# Designing a minibinder for an anti-sigma factor antagonist

A serine at the start of a helix marks this site on the anti-sigma factor antagonist of *Actinokineospora auranticolor*. Acidic loops lie to one side of it, leucines and basic residues to the other.

Target sequence: MTNPLTITTGFGVHGDLIQAEGEIDLATAGELRDALDAVFATDHSSATVVVDLTGVTFMDSAGLSVLLRAAKRAKATGRQLTVAAIPAGPVRRVLDLSGLGTIFPVVDEPGTAPL

Starting binder, 94 residues: MSAKEELIEVIEELIEKAKKENSKRALALLIYGHSILTYYKRRKLKEEELKKLVKKLKEKFESESEEEVDELEDVDVEEVADNFEKLFEKYKNQ

The two are predicted to dock like this:
Amino acid sequence: MTNPLTITTGFGVHGDLIQAEGEIDLATAGELRDALDAVFATDHSSATVVVDLTGVTFMDSAGLSVLLRAAKRAKATGRQLTVAAIPAGPVRRVLDLSGLGTIFPVVDEPGTAPL
Amino acid sequence: MSAKEELIEVIEELIEKAKKENSKRALALLIYGHSILTYYKRRKLKEEELKKLVKKLKEKFESESEEEVDELEDVDVEEVADNFEKLFEKYKNQ
Repeated sequence: MTNPLTITTGFGVHGDLIQAEGEIDLATAGELRDALDAVFATDHSSATVVVDLTGVTFMDSAGLSVLLRAAKRAKATGRQLTVAAIPAGPVRRVLDLSGLGTIFPVVDEPGTAPL
Repeated sequence: MSAKEELIEVIEELIEKAKKENSKRALALLIYGHSILTYYKRRKLKEEELKKLVKKLKEKFESESEEEVDELEDVDVEEVADNFEKLFEKYKNQ
């Protein structure tokens, strides 16, 4: 049995948009990391990268590690990482329980990310 | 000792080191170790698979790496380590 994770990349009003649907754990986190690495490999400065996790049904600390890496890459390239997660959802729960949700802005929907 | 028991011991050492030494590197390894534990519990990893993951974690922990963990620069290490300790205790007792 595999843990499906679907990644869609594109551009939103705020810049690069990465959308994830499914489960993020040790087996699938690499897919999200690779997508984010590809975004940060482009020569953008001061642009916002929005990671839309509103379709994620499970996330553990493997997902936290990916988001922490992405936040470091954003800072290093002059960009802002913003995470979208539904209120009271699995992503919010992990961020709240860990205390790591303060490292980047977290919004309810990807369209509300700050510019 | 089973791979699960080894993982638990390494996680406990990482919690202690993160808190006692305010170690961001130990905290980063703790987050990774916790991801191994979560995955093991959810997917029933075979003993051999878990042993490989635990061995890799232990090698990183025993490394003399001085690499900075910039992503944790503004993090309250003790607070986050306490939070992971609480999460870990749930899995330890299941």

All structures and binding effects here are inferred by computation, not observed. Each variant is built on the current lead, initially the starting binder, and compared with it. Edits always refer to the binder.

## E68D and E89K

Loop residue Glu68 grazes target Lys72, while Glu89 in helix 4 has no lasting contact. What is the net effect of E68D and E89K on binding?

Essentially none is predicted, and the lead stays. Neither new residue engages the target, suggesting that these positions contribute little.

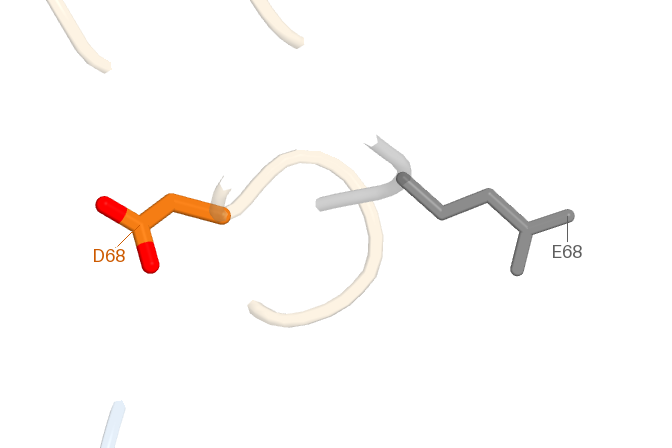
E68D, with the old binder overlaid on the new pose and no target residue near enough to draw; close-ups show old side chains in gray, new in orange and target residues in blue. Throughout, dashed lines are the polar contacts of just the one model drawn; the description keeps to bonds found in a majority of the models.

## S35I and I36E

In helix 2, Ser35 lies against target Ser61 and Ala62, with a backbone hydrogen bond to Ser61. Ile36 brushes target Leu26. Do S35I and I36E damage the interface?

Yes, predicted binding suffers greatly, and both are dropped. No reliable pose emerges. Branched isoleucine may crowd the serine, or glutamate may be ill-suited beside a leucine.

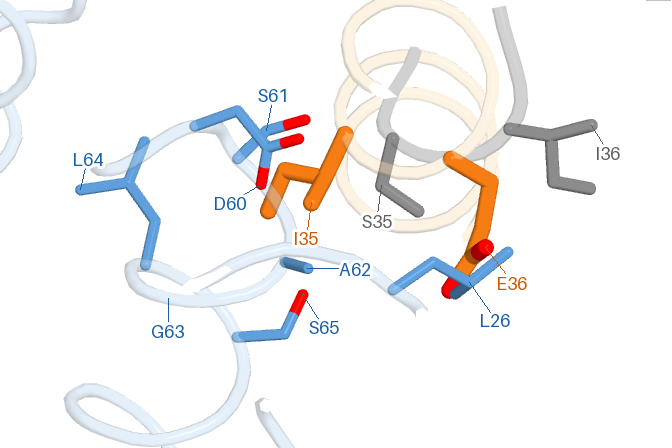
S35I and I36E overlaid on the lead's pose, near target Leu26 and Asp60 through Ser65.

## I36L and E73L

Ile36 skims target Leu26, and loop residue Glu73 forms a salt bridge with target Lys75. How do I36L and E73L affect recognition?

Predicted recognition suffers badly, so the lead stands. Leu36 still skims Leu26, while Leu73 rests against target Lys72. Binder Arg43 loses its bridge to target Glu23, though binder Lys44 gains bridges nearby. Removing charge at 73 may hurt, but the contacts hardly explain so large a fall.

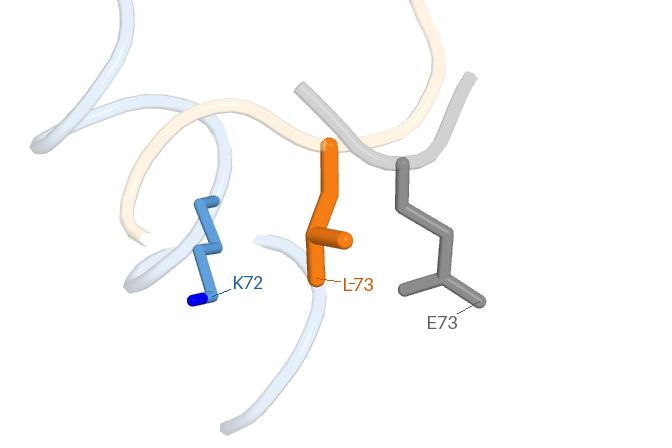
E73L beside target Lys72, with the old binder overlaid on the new pose.

## H34F and S35A

His34 in helix 2 hydrogen-bonds to target Ser61, and Ser35 meets both that serine and target Ala62. What is the net effect of H34F and S35A?

A net gain in binding is predicted, and this variant becomes the lead. Phe34 only brushes Ser61, but Ala35 keeps the backbone hydrogen bond and the Ala62 contact. Binder Tyr32 now reaches target Leu26, and binder Asp74 pairs with target Lys75. Small, helix-favoring alanine plausibly suits this close approach, though either edit could be responsible.

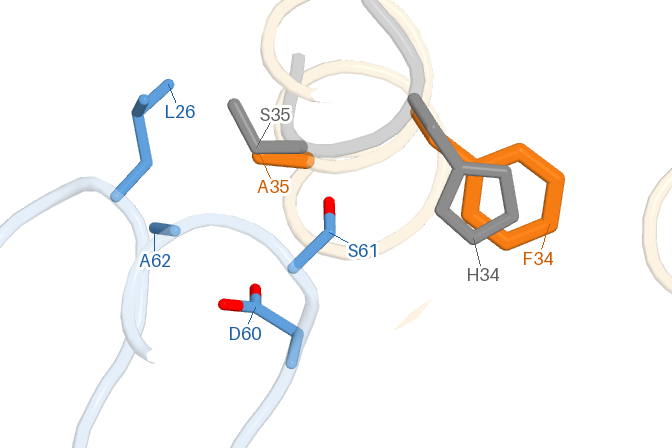
H34F and S35A near target Leu26, Asp60, Ser61 and Ala62.

## R42L, R43L and E71A

In helix 2, Arg42 bridges to target Glu23 and leans on Phe58, while Arg43 bridges to target Glu23 and Asp25 and touches Asn3. Loop residue Glu71 contacts target Leu68. Is the interface harmed by R42L, R43L and E71A?

Yes, modelled binding falls steeply, with no trustworthy pose, and the lead is kept. Removing both positive charges facing an acidic patch is the likeliest cause, although no edit is isolated.

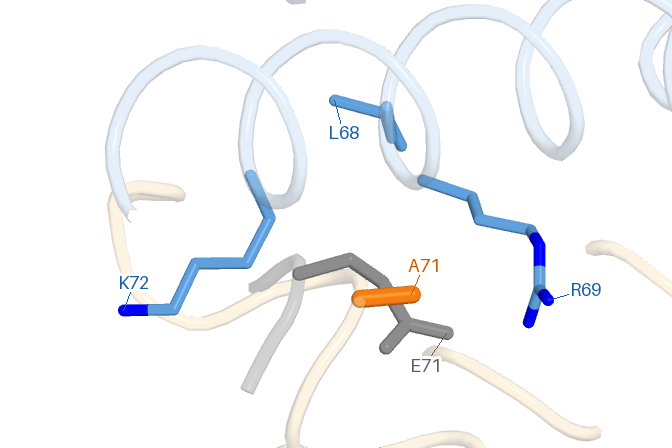
E71A overlaid on the lead's pose, near target Leu68, Arg69 and Lys72.

## L72Y, V80T and L87M

Loop residue Leu72 just reaches target Leu68. In helix 4, Val80 touches target Leu100 and Leu87 touches target Leu97. What do L72Y, V80T and L87M do to recognition?

Predicted recognition improves, and all three enter the lead. Tyr72 settles against Leu68, Thr80 keeps the Leu100 contact, and Met87 spans target Leu97 and Ser98. A broad ring and a flexible methionine may cover this largely nonpolar surface better, but the credit cannot be divided.

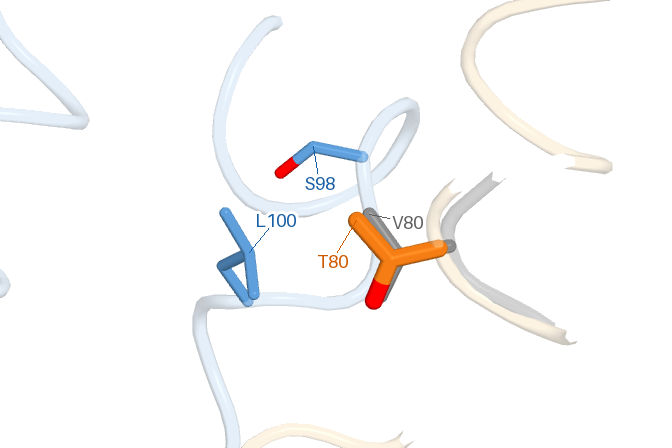
V80T beside target Ser98 and Leu100.

## I31L, E71Q and Y72H

Ile31 in helix 2 rests on target Ser61 and makes a backbone hydrogen bond to it. Glu71 touches target Leu68 and bridges to Arg69, and Tyr72 also meets Leu68. What do I31L, E71Q and Y72H do to binding overall?

No net effect is predicted, so the lead stays. Leu31 keeps its bond and adds target Ser65. Gln71 trades its old contacts for a backbone hydrogen bond with target Lys72, while His72 covers Leu68 and Arg69. Binder Asp70 and Glu73 release Lys72. Gains and losses may cancel.

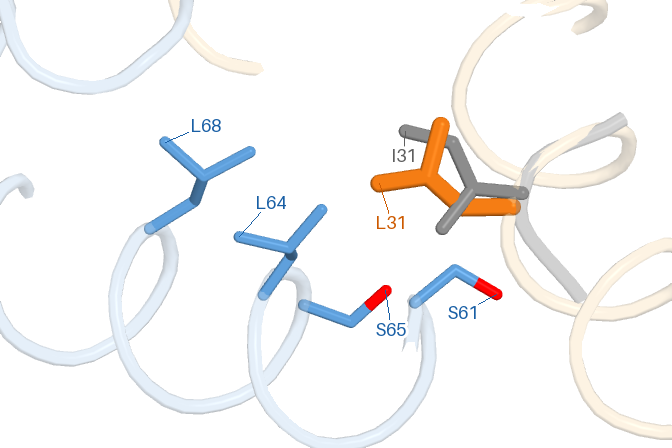
I31L among target Ser61, Leu64, Ser65 and Leu68.

## A35E, L53I and N83D

Ala35 sits against target Ser61 and Ala62, and Leu53 in helix 3 touches target Leu26. Asn83 in helix 4 hydrogen-bonds to the backbone of target Ser98. Do A35E, L53I and N83D damage the interface?

Yes, binding is expected to suffer severely, and all are discarded. The model finds no dependable pose. Glutamate may be too large at 35, as isoleucine may have been, and aspartate lacks asparagine's hydrogen-bond donor.

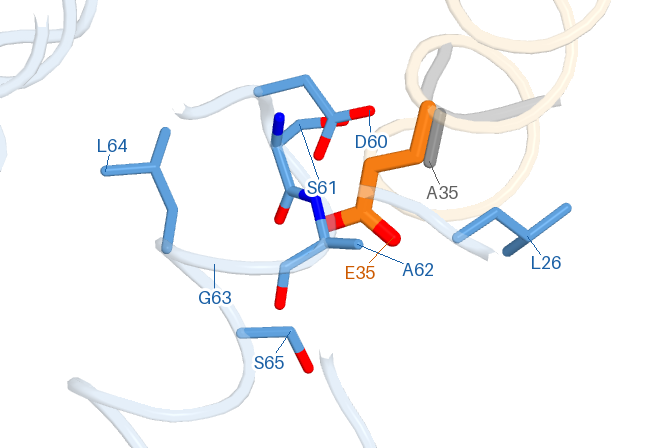
A35E overlaid on the lead's pose, near target Leu26 and Asp60 through Ser65.

## Y39K, D70Q and D74N

Tyr39 in helix 2 covers target Asp25, Leu26 and Ala27. In the binder's loop, Asp70 touches target Lys72 and Asp74 pairs with target Lys75. How does recognition respond to Y39K, D70Q and D74N?

It suffers in the prediction, and the lead is unchanged. Lys39 bridges to Asp25 and retains Leu26 but leaves Ala27. Gln70 and Asn74 make only glancing contacts. The new bridge apparently cannot repay the loss of the ring, the loop's acids, or both.

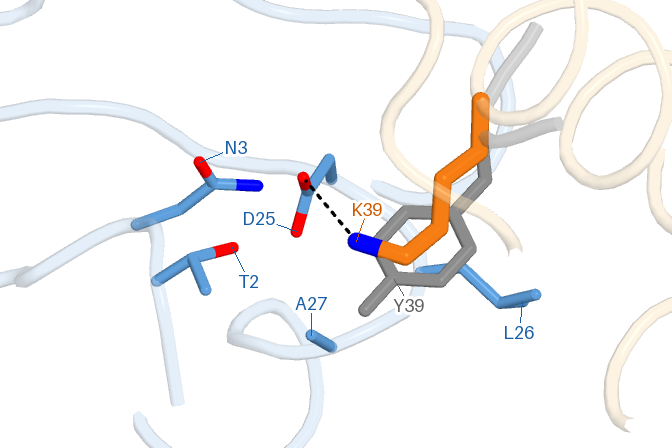
Y39K near target Thr2, Asn3, Asp25, Leu26 and Ala27.

## N83D and F84Y

Asn83 bonds to the target's Ser98 backbone, while neighboring Phe84 lies against target Ser61 and Ser98. What is the net effect of N83D and F84Y?

A large loss is predicted, with no credible pose, so neither is kept. N83D has now appeared in two such collapses, which suggests that the amide matters. Tyrosine's added hydroxyl could also be hard to accommodate.

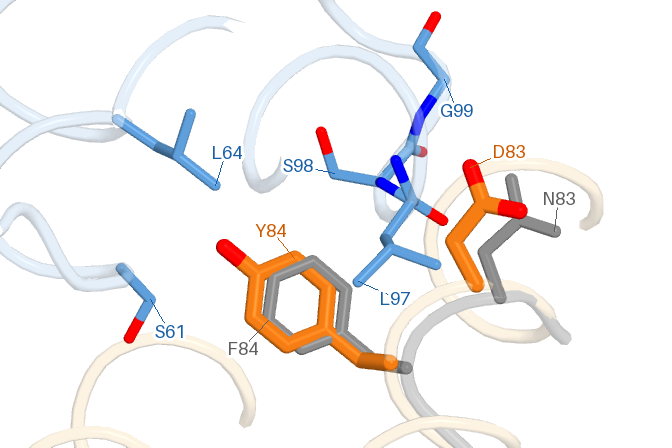
N83D and F84Y overlaid on the lead's pose, near target Ser61, Leu64, Leu97, Ser98 and Gly99.

## R43K and E73D

Arg43 touches target Thr2 and bridges to Asp25. Glu73 pairs with target Lys72. Do R43K and E73D weaken the interface?

No, predicted binding holds, and the lead remains. Asp73 keeps its bridge. Lys43 disengages, but binder Lys44 pairs with target Glu23 and Asp25, perhaps standing in for it. Preserving charge in each region may matter more than the exact side chain.

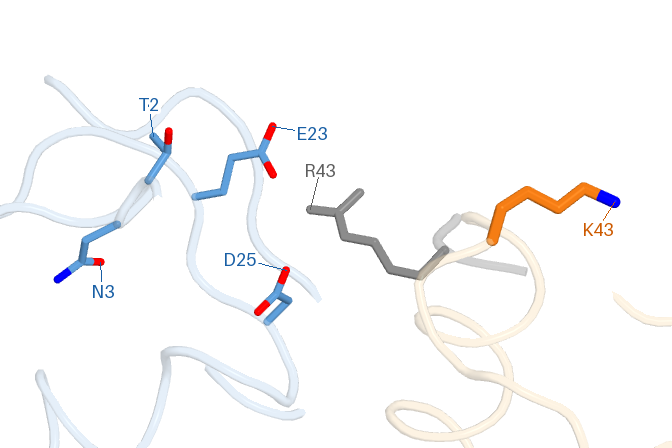
R43K near target Thr2, Asn3, Glu23 and Asp25.

## I31L and E71A

Ile31 meets target Ser61, and Glu71 lies along target Leu68 and Arg69, pairing with the arginine. How well is the target recognized after I31L and E71A?

Better, according to the prediction, and this variant takes the lead. Leu31 preserves the Ser61 contacts, Ala71 touches Leu68 and Arg69 without a salt bridge, and binder Thr38 gains target Phe58. That bridge appears dispensable, which points back to the arginine edits in the earlier E71A variant. The contacts do not clearly explain the gain, and I31L previously appeared in a neutral variant.

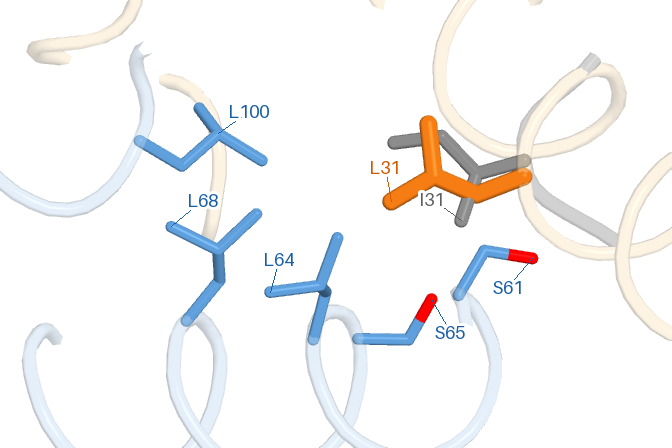
I31L among target Ser61, Leu64, Ser65, Leu68 and Leu100.

## T38V and S65D

Thr38 in helix 2 rests against target Phe58 and Asp60, while the binder's loop residue Ser65 makes no sustained contact. What net change follows T38V and S65D?

Practically none in predicted binding, so the lead stays. Val38 touches the same residues more lightly, Asp65 remains unengaged, and binder Arg43 hydrogen-bonds to target Asn3. Threonine's hydroxyl seems unnecessary when a similar shape replaces it.

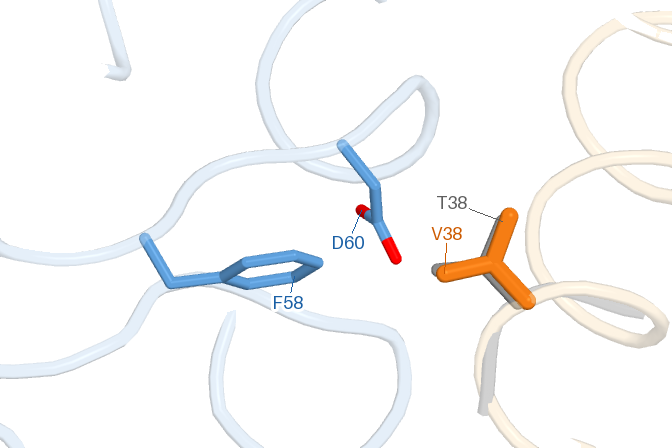
T38V beside target Phe58 and Asp60.

## K60L, E78K and F84I

Lys60 in helix 3 and Glu78 in helix 4 make no persistent contact, whereas Phe84 meets target Ser61 and Ser98. Do K60L, E78K and F84I damage the interface?

No, binding is expected to hold, and the lead is retained. Leu60 and Lys78 stay unengaged, and Ile84 merely brushes Ser98. Binder Glu68 gains a bridge to target Arg69, possibly compensating. A ring at 84 appears optional.

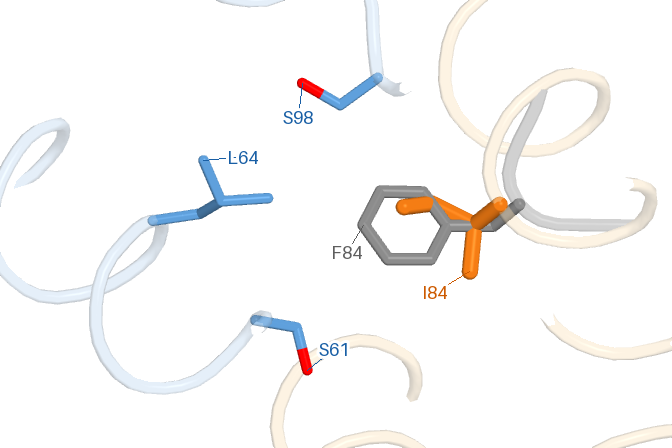
F84I near target Ser61, Leu64 and Ser98.

## L31N and A71W

Leu31 lies against target Ser61, and Ala71 against target Leu68 and Arg69. What happens to recognition with L31N and A71W?

Predicted recognition declines, and both are dropped. Asn31 adds a hydrogen bond to the Ser61 backbone, and Trp71 extends to target Ser65. However, binder Thr38 loses target Phe58, and binder Phe84 loses target Ser98. A polar group near the target's leucines, or tryptophan's bulk, may unsettle the fit.

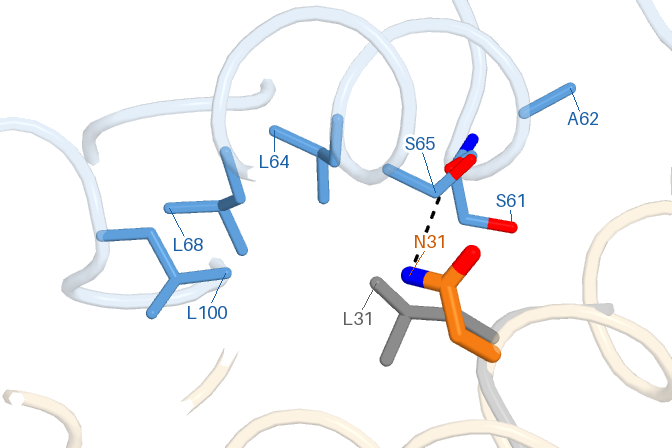
L31N among target Ser61, Ala62, Leu64, Ser65, Leu68 and Leu100.

## Y39N, R43I and M87Y

Tyr39 covers target Asp25 through Ala27, Arg43 bridges to that aspartate, and Met87 spans target Leu97 and Ser98. What is the net effect of Y39N, R43I and M87Y?

A heavy loss is predicted, leaving the lead in place. Asn39 abandons the loop to hydrogen-bond with target Asp60, Ile43 only grazes Asp25, and Tyr87 retains just Leu97. Binder Thr38 and Leu53 also lose their contacts. Removing ring and charge together probably loosens the hold on this loop.

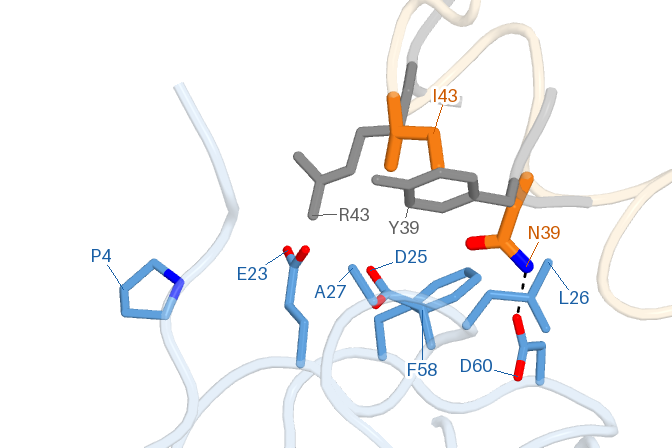
Y39N and R43I near target Glu23, Asp25, Leu26, Ala27, Phe58 and Asp60.

## N83H, F84Y and M87S

Asn83, Phe84 and Met87 surround target Ser98, with Asn83 bonding to its backbone and Met87 also touching target Leu97. Is the interface harmed by N83H, F84Y and M87S?

Yes, predicted binding drops sharply, and none is kept. His83 bonds to the Leu97 backbone instead, Tyr84 keeps phenylalanine's contacts, and Ser87 loses touch. The shifted bond and lost nonpolar cover are plausible causes, though F84Y cannot be cleared.

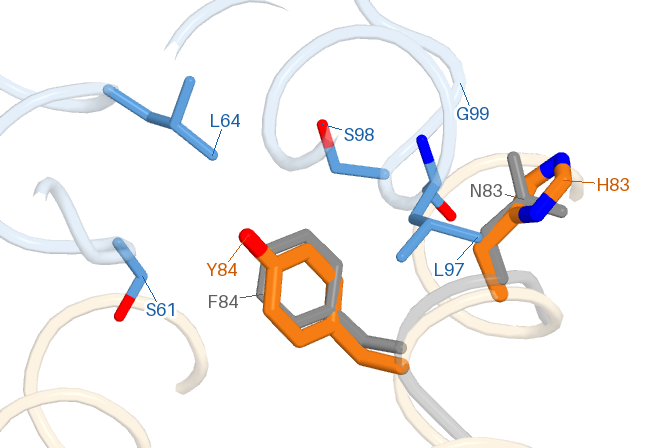
N83H and F84Y near target Ser61, Leu64, Leu97, Ser98 and Gly99.

## L31F, Y72I and D74Y

Leu31 meets target Ser61, Tyr72 rests on target Leu68, and Asp74 pairs with target Lys75. How do L31F, Y72I and D74Y affect recognition?

Modelled recognition worsens, so the lead stands. Phe31 additionally reaches target Leu64, Ser65, Leu68 and Leu100, but Ile72 scarcely meets Leu68. Tyr74 lies against target Lys72 and Lys75 without a salt bridge. The loop's losses may outweigh the added contact, or Phe31 may crowd the interface.

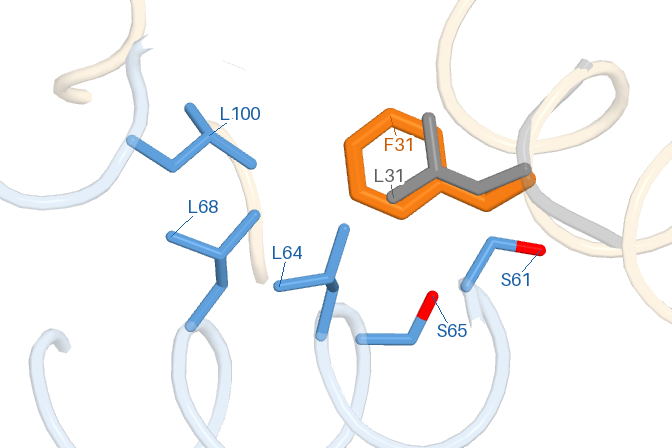
L31F among target Ser61, Leu64, Ser65, Leu68 and Leu100.

## M1P and D82S

Neither the binder's N-terminal Met1 nor Asp82 in helix 4 stays in contact with the target. What is the net effect of M1P and D82S?

No appreciable change is predicted, and the lead stays. Pro1 and Ser82 are equally unengaged, which probably explains the result.

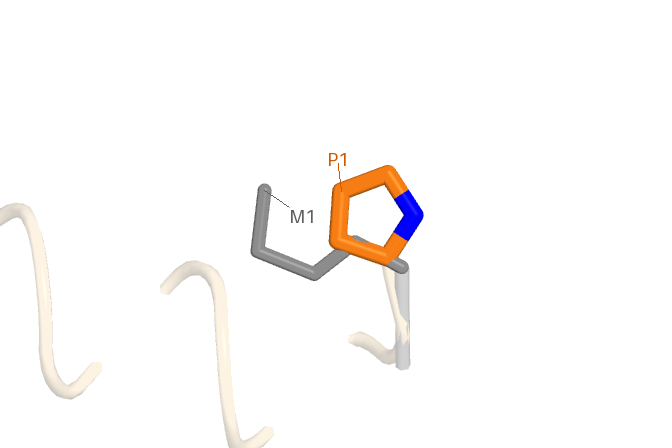
M1P, with no target residue near enough to draw.

## What this target wants from a binder

The best design comes from the I31L and E71A variant and also carries H34F, S35A, L72Y, V80T and L87M. It is predicted to bind far better than the starting binder, with a confidently modelled interface.

Final sequence: MSAKEELIEVIEELIEKAKKENSKRALALLLYGFAILTYYKRRKLKEEELKKLVKKLKEKFESESEEEVDAYEDVDVEETADNFEKMFEKYKNQ

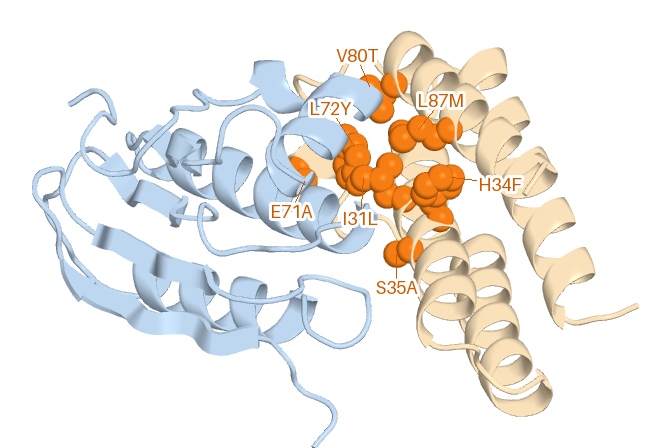
The final complex, with the target in pale blue, the binder in pale orange and side chains that differ from the start as orange spheres.

Most edits were tested in groups, so these preferences are inferences. Around target Ser61, the predictions favor a small residue at binder position 35 and a medium aliphatic one at 31, both making backbone hydrogen bonds. Facing the target's loops, they favor Tyr39 over Leu26, and positive charge at 42 and 43 near Glu23 and Asp25.

In helix 4, the predictions favor Asn83 for the target's Ser98 backbone, phenylalanine or isoleucine at 84, and methionine at 87 against target Leu97. Binder Val75 and Thr80 cover target Leu100. In the binder's loop, they favor alanine at 71 and a ring at 72 beside target Leu68, with acids at 73 and 74 for target Lys72 and Lys75.

They argue against enlarging 35, replacing Asn83 or Tyr39, stripping complementary charges, and putting tyrosine at 84. Changes at 36 also appear only in much poorer variants. Extra contacts alone are no guide, since variants with broader contact at 31 or 71 can still lose predicted binding.